# Side-chain replacements in an antibody Fv against a LIM domain protein

The starting design is an antibody Fv modelled against a LIM zinc-binding domain-containing protein from Rhabditomorpha. All structures and binding outcomes here are computed predictions, and none comes from an experiment.

Target sequence: MPPAEKCALCVKNVYRAEQFQCFGLLYHVNCFRCAECKQALRVEKANRSKTGELYCKVHFKLLEERQKRKMEEEENNNNCTIPAQIIIEP

Starting design: VH: EVQLVESGGGLVQPGGSLRLSCAASGYTFTNYVIHWVRQAPGKGLEWVGYNDVDTGYKNYNEKFKGRFTISSDKSKNTAYLQMNSLRAEDTAVYYCSRFDVETLRGYWGQGTLVTVSS VL: DIQMTQSPSSLSASVGDRVTITCRASQAIIFALAWYQQKPGKAPKLLIYSADYLQTGVPSRFSGSGSGTDFTLTISSLQPEDFATYYCQESFSSPSTFGQGTKVEIK

Structure prediction before any mutation:
Amino acid sequence: MPPAEKCALCVKNVYRAEQFQCFGLLYHVNCFRCAECKQALRVEKANRSKTGELYCKVHFKLLEERQKRKMEEEENNNNCTIPAQIIIEP
Amino acid sequence: EVQLVESGGGLVQPGGSLRLSCAASGYTFTNYVIHWVRQAPGKGLEWVGYNDVDTGYKNYNEKFKGRFTISSDKSKNTAYLQMNSLRAEDTAVYYCSRFDVETLRGYWGQGTLVTVSS
Amino acid sequence: DIQMTQSPSSLSASVGDRVTITCRASQAIIFALAWYQQKPGKAPKLLIYSADYLQTGVPSRFSGSGSGTDFTLTISSLQPEDFATYYCQESFSSPSTFGQGTKVEIK
Repeated sequence: MPPAEKCALCVKNVYRAEQFQCFGLLYHVNCFRCAECKQALRVEKANRSKTGELYCKVHFKLLEERQKRKMEEEENNNNCTIPAQIIIEP
Repeated sequence: EVQLVESGGGLVQPGGSLRLSCAASGYTFTNYVIHWVRQAPGKGLEWVGYNDVDTGYKNYNEKFKGRFTISSDKSKNTAYLQMNSLRAEDTAVYYCSRFDVETLRGYWGQGTLVTVSS
Repeated sequence: DIQMTQSPSSLSASVGDRVTITCRASQAIIFALAWYQQKPGKAPKLLIYSADYLQTGVPSRFSGSGSGTDFTLTISSLQPEDFATYYCQESFSSPSTFGQGTKVEIK
């Protein structure tokens, strides 16, 4: 039998009957969840952040929107003149 | 109208058992995570655990040392919290809670009071 | 387990004041933080999810900020209905943890 492999999230052994393979990594079925809402993920709907957390589509979209906001704030500070209209009108 | 309604609270002696229910309406809570949270009188909020009602997976705060069991019945749209070996410090209002990712809204029941007293 | 340290434990403020409440996580939780408001005898109410997203129907005077370990809830102009206890909660780890709460009282 091959040696046990480890879950990418909890770092404990994963056995073949209890695993998902995704993103080139192994996961326990019950570890394969959105980091924020804990919703169980399907392989085809899972999203992985650059730091290795998994997200459902909704929470991944929020993460991407936040990253885009940060980049726009950095660009606006460098231009120093144009306030973002979205920021002014909550 | 999405609603969560807890029931089953009451007065119980130390060492006793009680089963709480969380009935959901206005949606089917299959494919969702339901949390149990408690609050002792005059104290803060304490997470008890969650139940993934779709997969049956359960996750517990280890503080309860296997005394509490979370379960659900999909056909009744109801989650359960079985509490055994109750102690005075388990006196609290018990809530169930859910976050709906499709609407980005959080829901809490009104709570049910459990009093553990001689 | 992640410890959530909320400060202050209580504060007194007047209507119209700007109020700031902080939560610090003992480990990075990225953005997995929620803020709740609770009035006496009532269930908690979600205000902010995912660190800085306002739940629909919550007044825009409420805002959240922060990431990683340090998070802030701000009420830009306190209203009479805002006197309550506020809690943060991390949902990143198991077990999930709440801060101990901040009671906002009328001055």

HC and LC mark the antibody's heavy and light chains, and residues without a prefix belong to the target. Numbering runs sequentially along each chain.

The heavy chain sits mainly on a target loop. HC D52 forms a salt bridge with R33, HC Y57 lies against N30 and R33, and HC V33 and HC Y50 flank K38. Nearby, HC F99 meets H59 in a helix.

The light chain follows that helix. LC F31 rests on L63 and R66, LC Y49 and LC Y53 cover L62, and LC D52 pairs with R66 and R69. Other light-chain residues reach E36, K38 and E53. Each candidate is built on the running best and compared with it.

## LC A32V

LC A32V is predicted to improve binding and becomes the running best. Valine lies against E36, as alanine does, and its two extra methyl groups may fill the space more snugly. The gain comes even though LC S50 and LC S91 each lose a backbone-mediated hydrogen bond with E36.

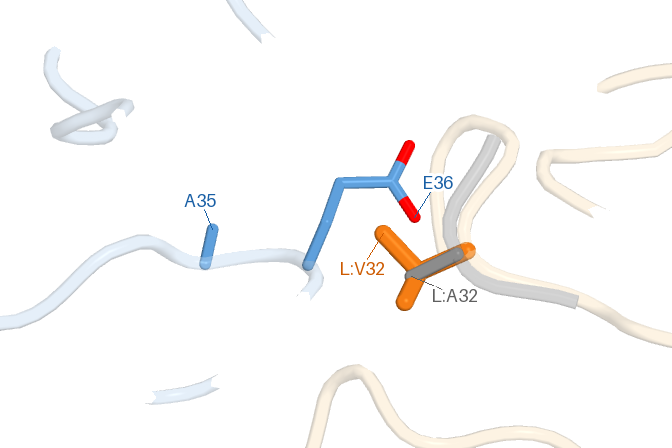
LC A32V beside A35 and E36, with the old side chain gray, the new one orange and target residues blue. Only one of the repeated predictions is pictured each time, with dashes for its possible hydrogen bonds; the description keeps to bonds found in a majority of the models.

## HC Y32T + LC F31Q + LC F92D

With these three replacements, computed binding stays about level, so the running best stands. LC Q31 gives up phenylalanine's packing with E36, Y55 and L63 but hydrogen-bonds to R66. LC D92 loses the E53 contact, and HC T32 loses a marginal one with Q39. LC S50 regains its backbone bond to E36, so new polar contacts may offset the lost packing.

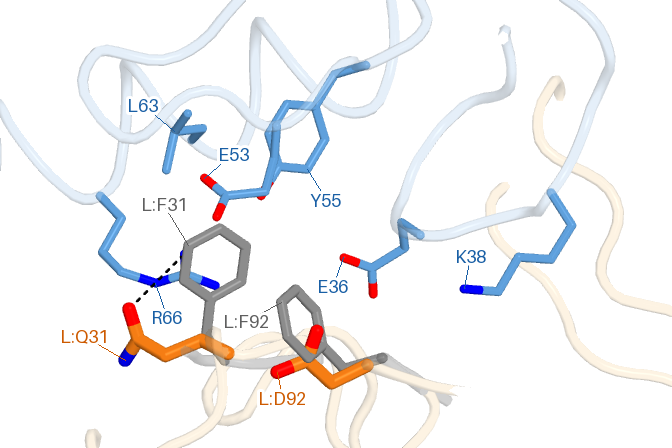
LC F31Q + LC F92D among E36, K38, E53, Y55, L63 and R66.

## HC T30Y + HC Y32H + HC Y57H

This combination leaves predicted binding essentially unchanged and is not kept. HC positions 30 and 32 lose only glancing contacts with Q39, while histidine at HC 57 occupies tyrosine's place against N30 and R33.

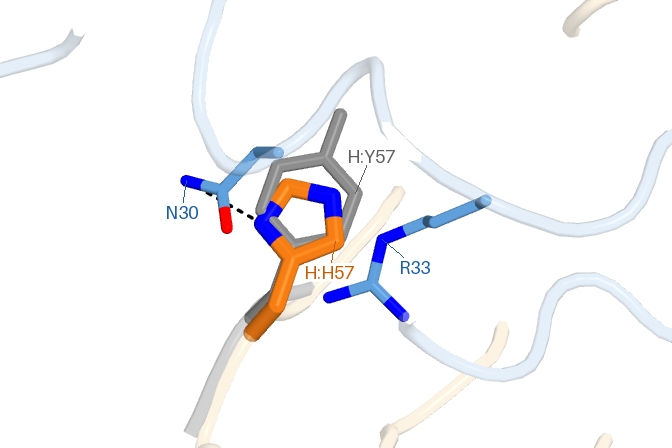
HC Y57H next to N30 and R33.

## LC D52T

Computed binding goes down sharply with LC D52T. Aspartate forms salt bridges with both R66 and R69, which neutral threonine cannot do. The candidate has no reliable placement on the target, so its contacts are unknown, but the lost charge pairing is the likely cause.

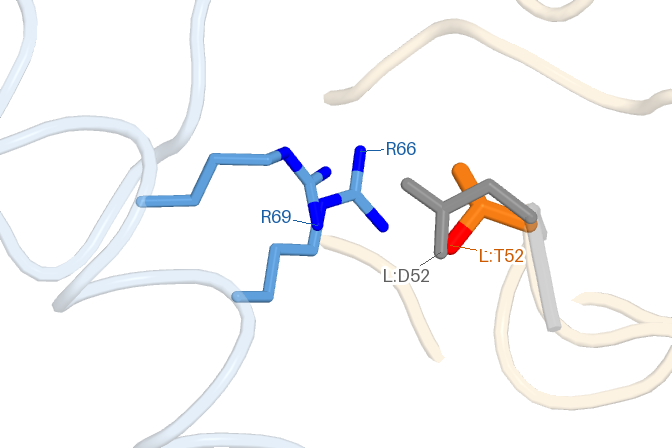
LC D52T with R66 and R69.

## HC F99K + LC V32Y + LC D52V

Together these replacements are predicted to impair binding severely, leaving the complex uncertain. Lysine replaces the ring against H59, a bulky tyrosine replaces the valine beside E36, and the acidic partner of R66 and R69 disappears again. That last change could suffice, so the other two cannot be judged separately.

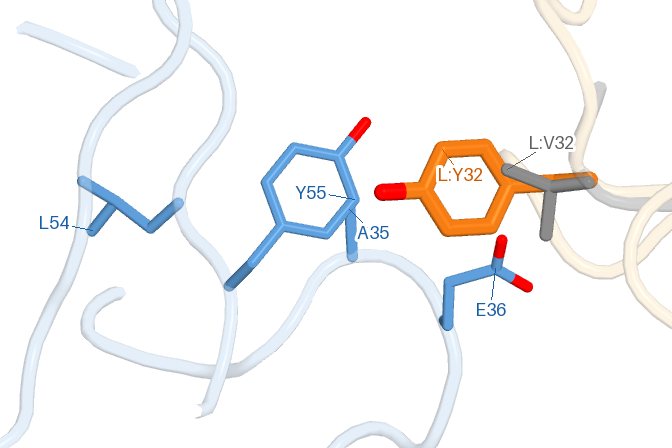
LC V32Y laid onto the earlier design's pose, near A35, E36, L54 and Y55.

## LC F31D

LC F31D causes a large fall in computed binding. Phenylalanine in the running best touches E36, Y55, L63 and R66, whereas the aspartate candidate cannot be positioned with confidence. Since glutamine is tolerated here in an earlier combination, losing the ring is probably only part of the explanation. A negative charge near E36 may also be unfavorable.

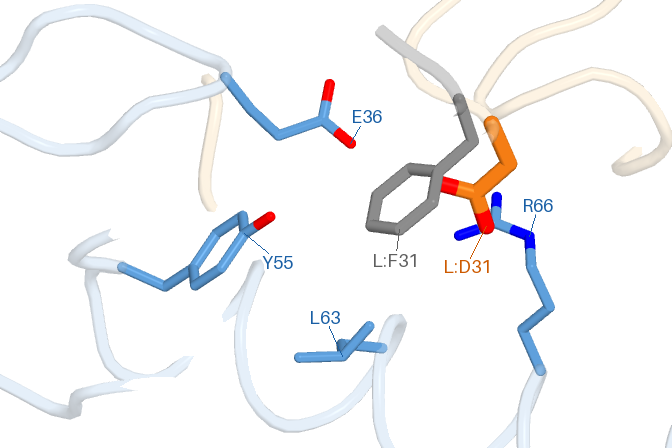
LC F31D superimposed on the earlier pose, with E36, Y55, L63 and R66.

## HC V33F + LC S91N + LC F92K

Predicted binding is far poorer for this candidate, and no dependable structure emerges. In the running best, HC V33 and the backbone of LC S91 both contact K38, and LC F92 rests on E53. Larger side chains might crowd K38, and an added lysine might repel it, but neither effect is isolated.

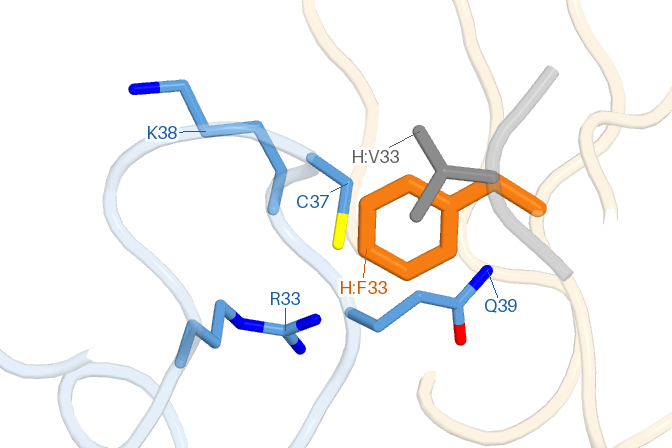
HC V33F near R33, C37, K38 and Q39.

## HC Y50E + LC F31L + LC D52E

Computed binding drops steeply with this set, and the new contacts cannot be read reliably. Two rings are removed, one from K38 and one from the patch around L63. Glutamate at LC 52 keeps the charge facing R66 and R69, though its extra length may alter the pairing. Any of the three could contribute.

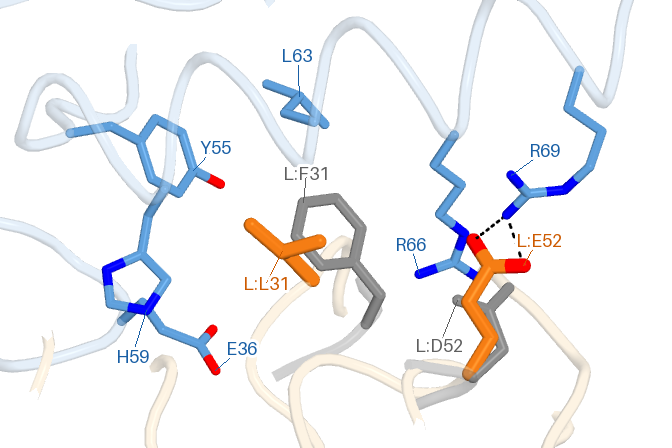
LC F31L + LC D52E with E36, Y55, H59, L63, R66 and R69.

## HC D52W

On its own, HC D52W is predicted to impair binding greatly. The aspartate lies against R33 and forms a salt bridge with it, while the tryptophan candidate yields no trustworthy arrangement. A large neutral ring probably suits this site poorly in both charge and size.

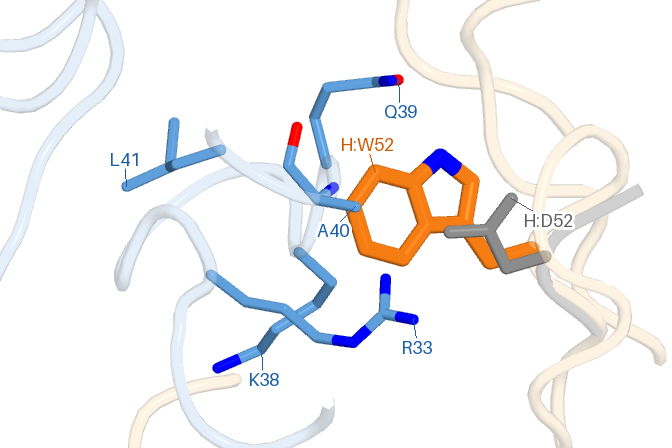
HC D52W placed on the earlier pose, beside R33, K38, Q39, A40 and L41.

## LC I30T + LC F31Y + LC F92Y

Computed binding goes up with these replacements, which join LC A32V in the running best. LC Y31 keeps the packing against L63 and R66, loses that with E36 and Y55, and adds a hydrogen bond to K70. LC Y92 stays on E53 and now hydrogen-bonds to it, while LC T30 retains isoleucine's contact with the same residue. Elsewhere, LC V32 gains contact with A35 and HC V101 loses V58.

Tyrosine preserves phenylalanine's flat surface and adds a hydroxyl, which plausibly suits a surface rich in charged side chains. The improvement nevertheless belongs to the three replacements as a group.

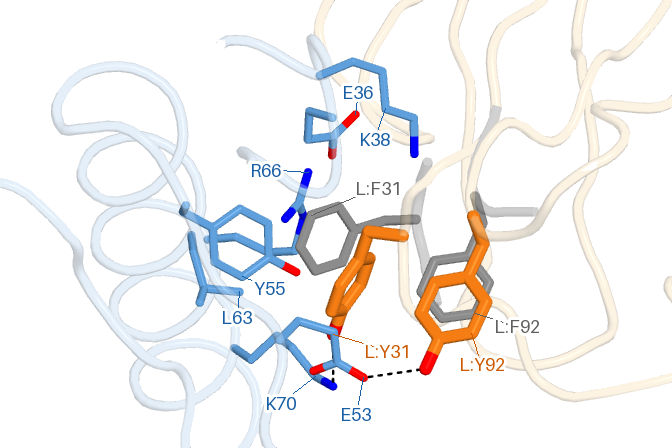
LC F31Y + LC F92Y among E36, K38, E53, Y55, L63, R66 and K70.

## HC Y50D + HC F99L + LC Y31N

This candidate is predicted to bind far more weakly, and its position on the target is unresolved. It removes the rings that meet K38, H59, and L63 and R66, along with the hydroxyl that reaches K70. The smaller side chains probably cover too little surface, although their individual effects are unknown.

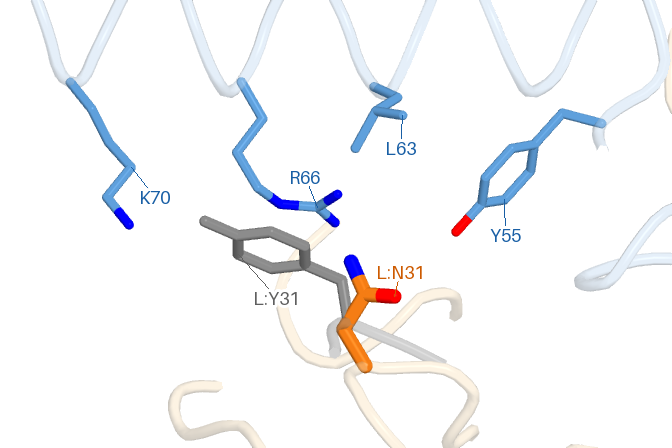
LC Y31N with Y55, L63, R66 and K70.

## HC T30S

HC T30S makes no appreciable difference to computed binding and is not carried forward. Threonine only grazes Q39 and serine has no consistent contact, so the missing methyl group appears to matter little.

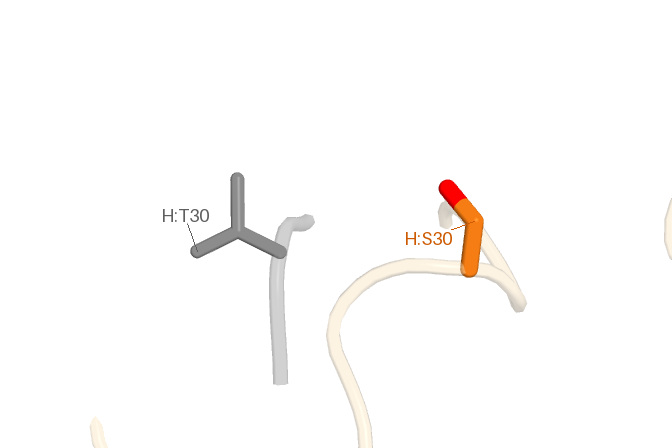
HC T30S with the old binder laid onto the new pose and no target residue close enough to draw.

## HC T30S + HC V53M + HC E102D

Predicted binding holds about steady, and the running best is retained. Serine at HC 30 brushes Q39 here much as threonine does. HC positions 53 and 102 make no lasting contact before or after replacement, which fits the lack of effect.

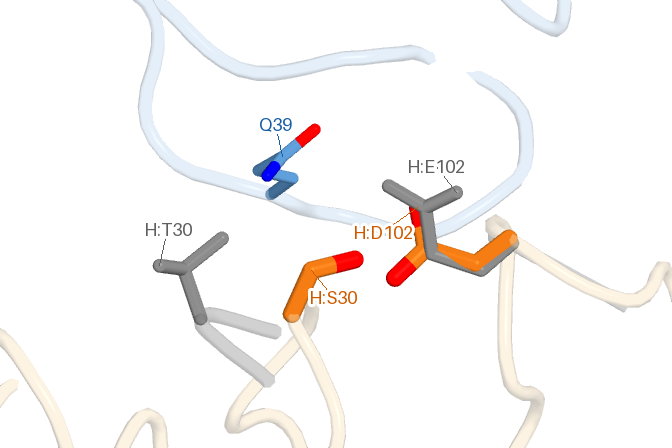
HC T30S + HC E102D, shown with Q39.

## HC Y57H

HC Y57H alone is predicted to impair binding. Histidine keeps the packing against N30 and R33 and even adds a hydrogen bond to N30, so the contacts do not explain the decline. The same replacement appears in an earlier neutral combination, which suggests that its cost depends on the rest of the sequence.

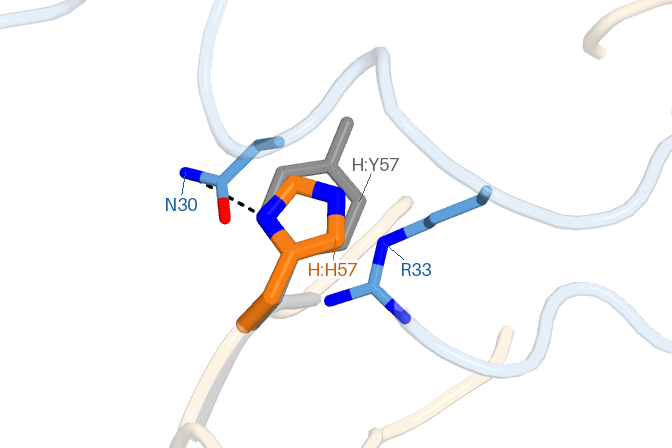
HC Y57H beside N30 and R33.

## HC Y57D

Computed binding also goes down with HC Y57D. Aspartate still touches N30 but exchanges tyrosine's packing against R33 for a salt bridge. Because R33 already pairs with HC D52 in the running best, a second acid may offer less than a broad ring does.

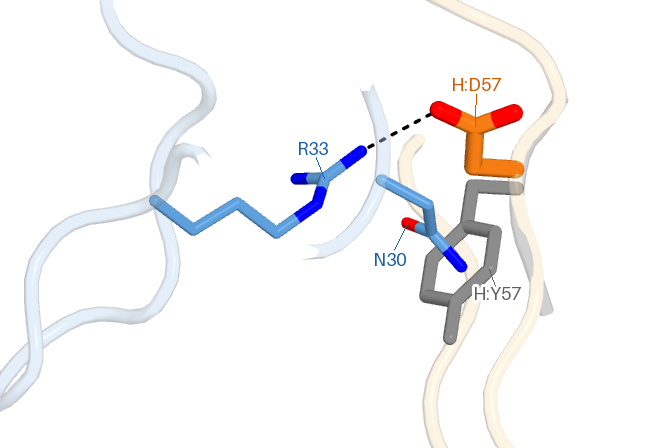
HC Y57D beside N30 and R33.

## HC V101N + LC Y53K + LC Y92R

A large loss of predicted binding follows these replacements, with no credible model of the complex. In the running best, HC V101 touches C37 and LC Y92 bonds to E53. LC Y53 lies along L62 and R66, hydrogen-bonding to their backbones and to R69. Lysine there may be repelled by the arginines, though the other two changes could matter as much.

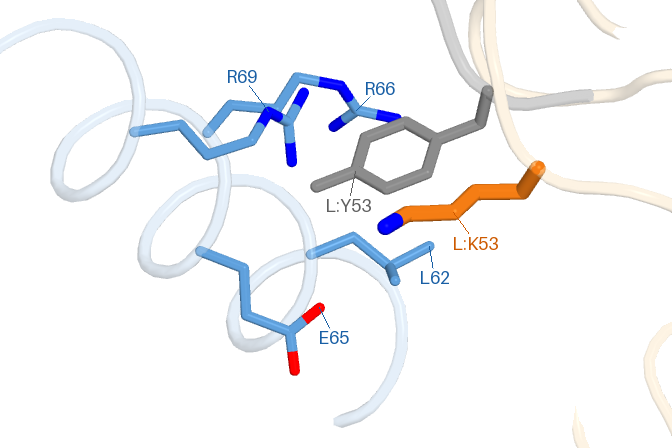
LC Y53K near L62, E65, R66 and R69.

## HC D52W + HC Y57H + LC S50Y

This combination sends computed binding far down and leaves the new contacts undetermined. Both heavy-chain replacements alter partners of R33, and each is unfavorable alone. Tyrosine at LC 50 may also disrupt serine's hydrogen bonds to E36 and R66, but HC D52W could account for the result by itself.

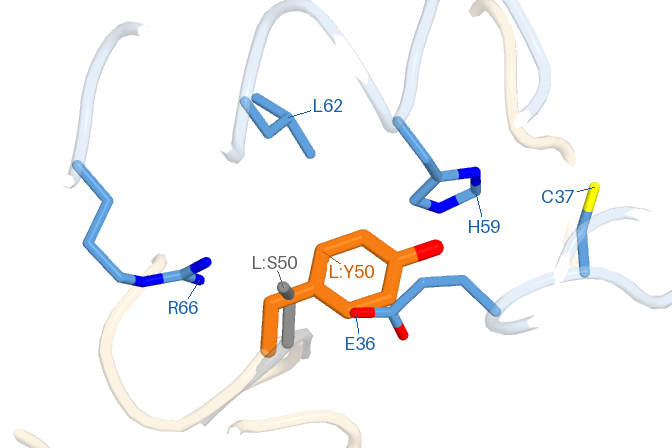
LC S50Y overlaid on the earlier pose, with E36, C37, H59, L62 and R66.

## The final design: LC I30T + LC F31Y + LC A32V + LC F92Y

The best design overall carries four light-chain replacements and the original heavy chain. Its predicted binding is far better than that of the starting design, and its interface is modelled with moderate confidence.

Final design: VH: EVQLVESGGGLVQPGGSLRLSCAASGYTFTNYVIHWVRQAPGKGLEWVGYNDVDTGYKNYNEKFKGRFTISSDKSKNTAYLQMNSLRAEDTAVYYCSRFDVETLRGYWGQGTLVTVSS VL: DIQMTQSPSSLSASVGDRVTITCRASQAITYVLAWYQQKPGKAPKLLIYSADYLQTGVPSRFSGSGSGTDFTLTISSLQPEDFATYYCQESYSSPSTFGQGTKVEIK

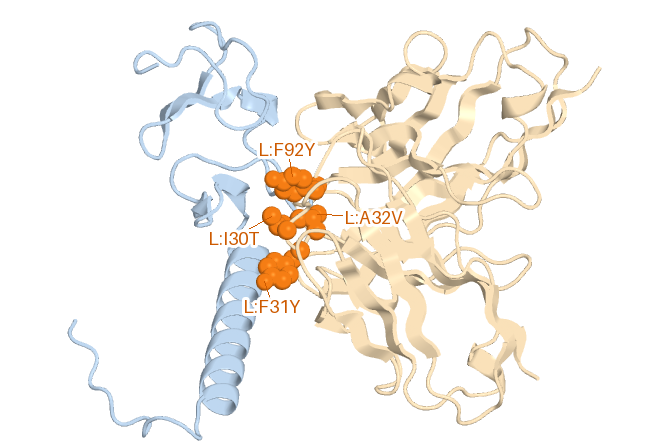
The whole final complex, with the target pale blue, the binder pale orange and side chains that differ from the start as orange spheres.

## What this target wants from a binder

The predictions favor an aspartate at each of two basic sites: HC D52 against R33, and LC D52 against R66 and R69. A single neutral replacement at either site is very costly.

Around these salt bridges, they favor aromatic side chains. Tyrosine at HC 57 does better than histidine or aspartate. Tyrosines at LC 31 and LC 92, accompanied by LC T30, combine packing with hydrogen bonds to K70 and E53. Beside A35 and E36, a compact valine at LC 32 is preferred to alanine.

HC Y50 on K38, HC F99 on H59 and LC Y53 on the helix also seem worth keeping, as do the smaller HC V33, HC V101, LC S50 and LC S91, although these are changed only in combinations. Peripheral HC positions 30, 32, 53 and 102 show little response to the replacements tried.

The changes to avoid are removing either key aspartate, placing aspartate at LC 31, and stripping several interface rings at once. A new hydrogen bond or salt bridge does not guarantee better predicted binding, and it looks most useful when the ring beneath it is preserved.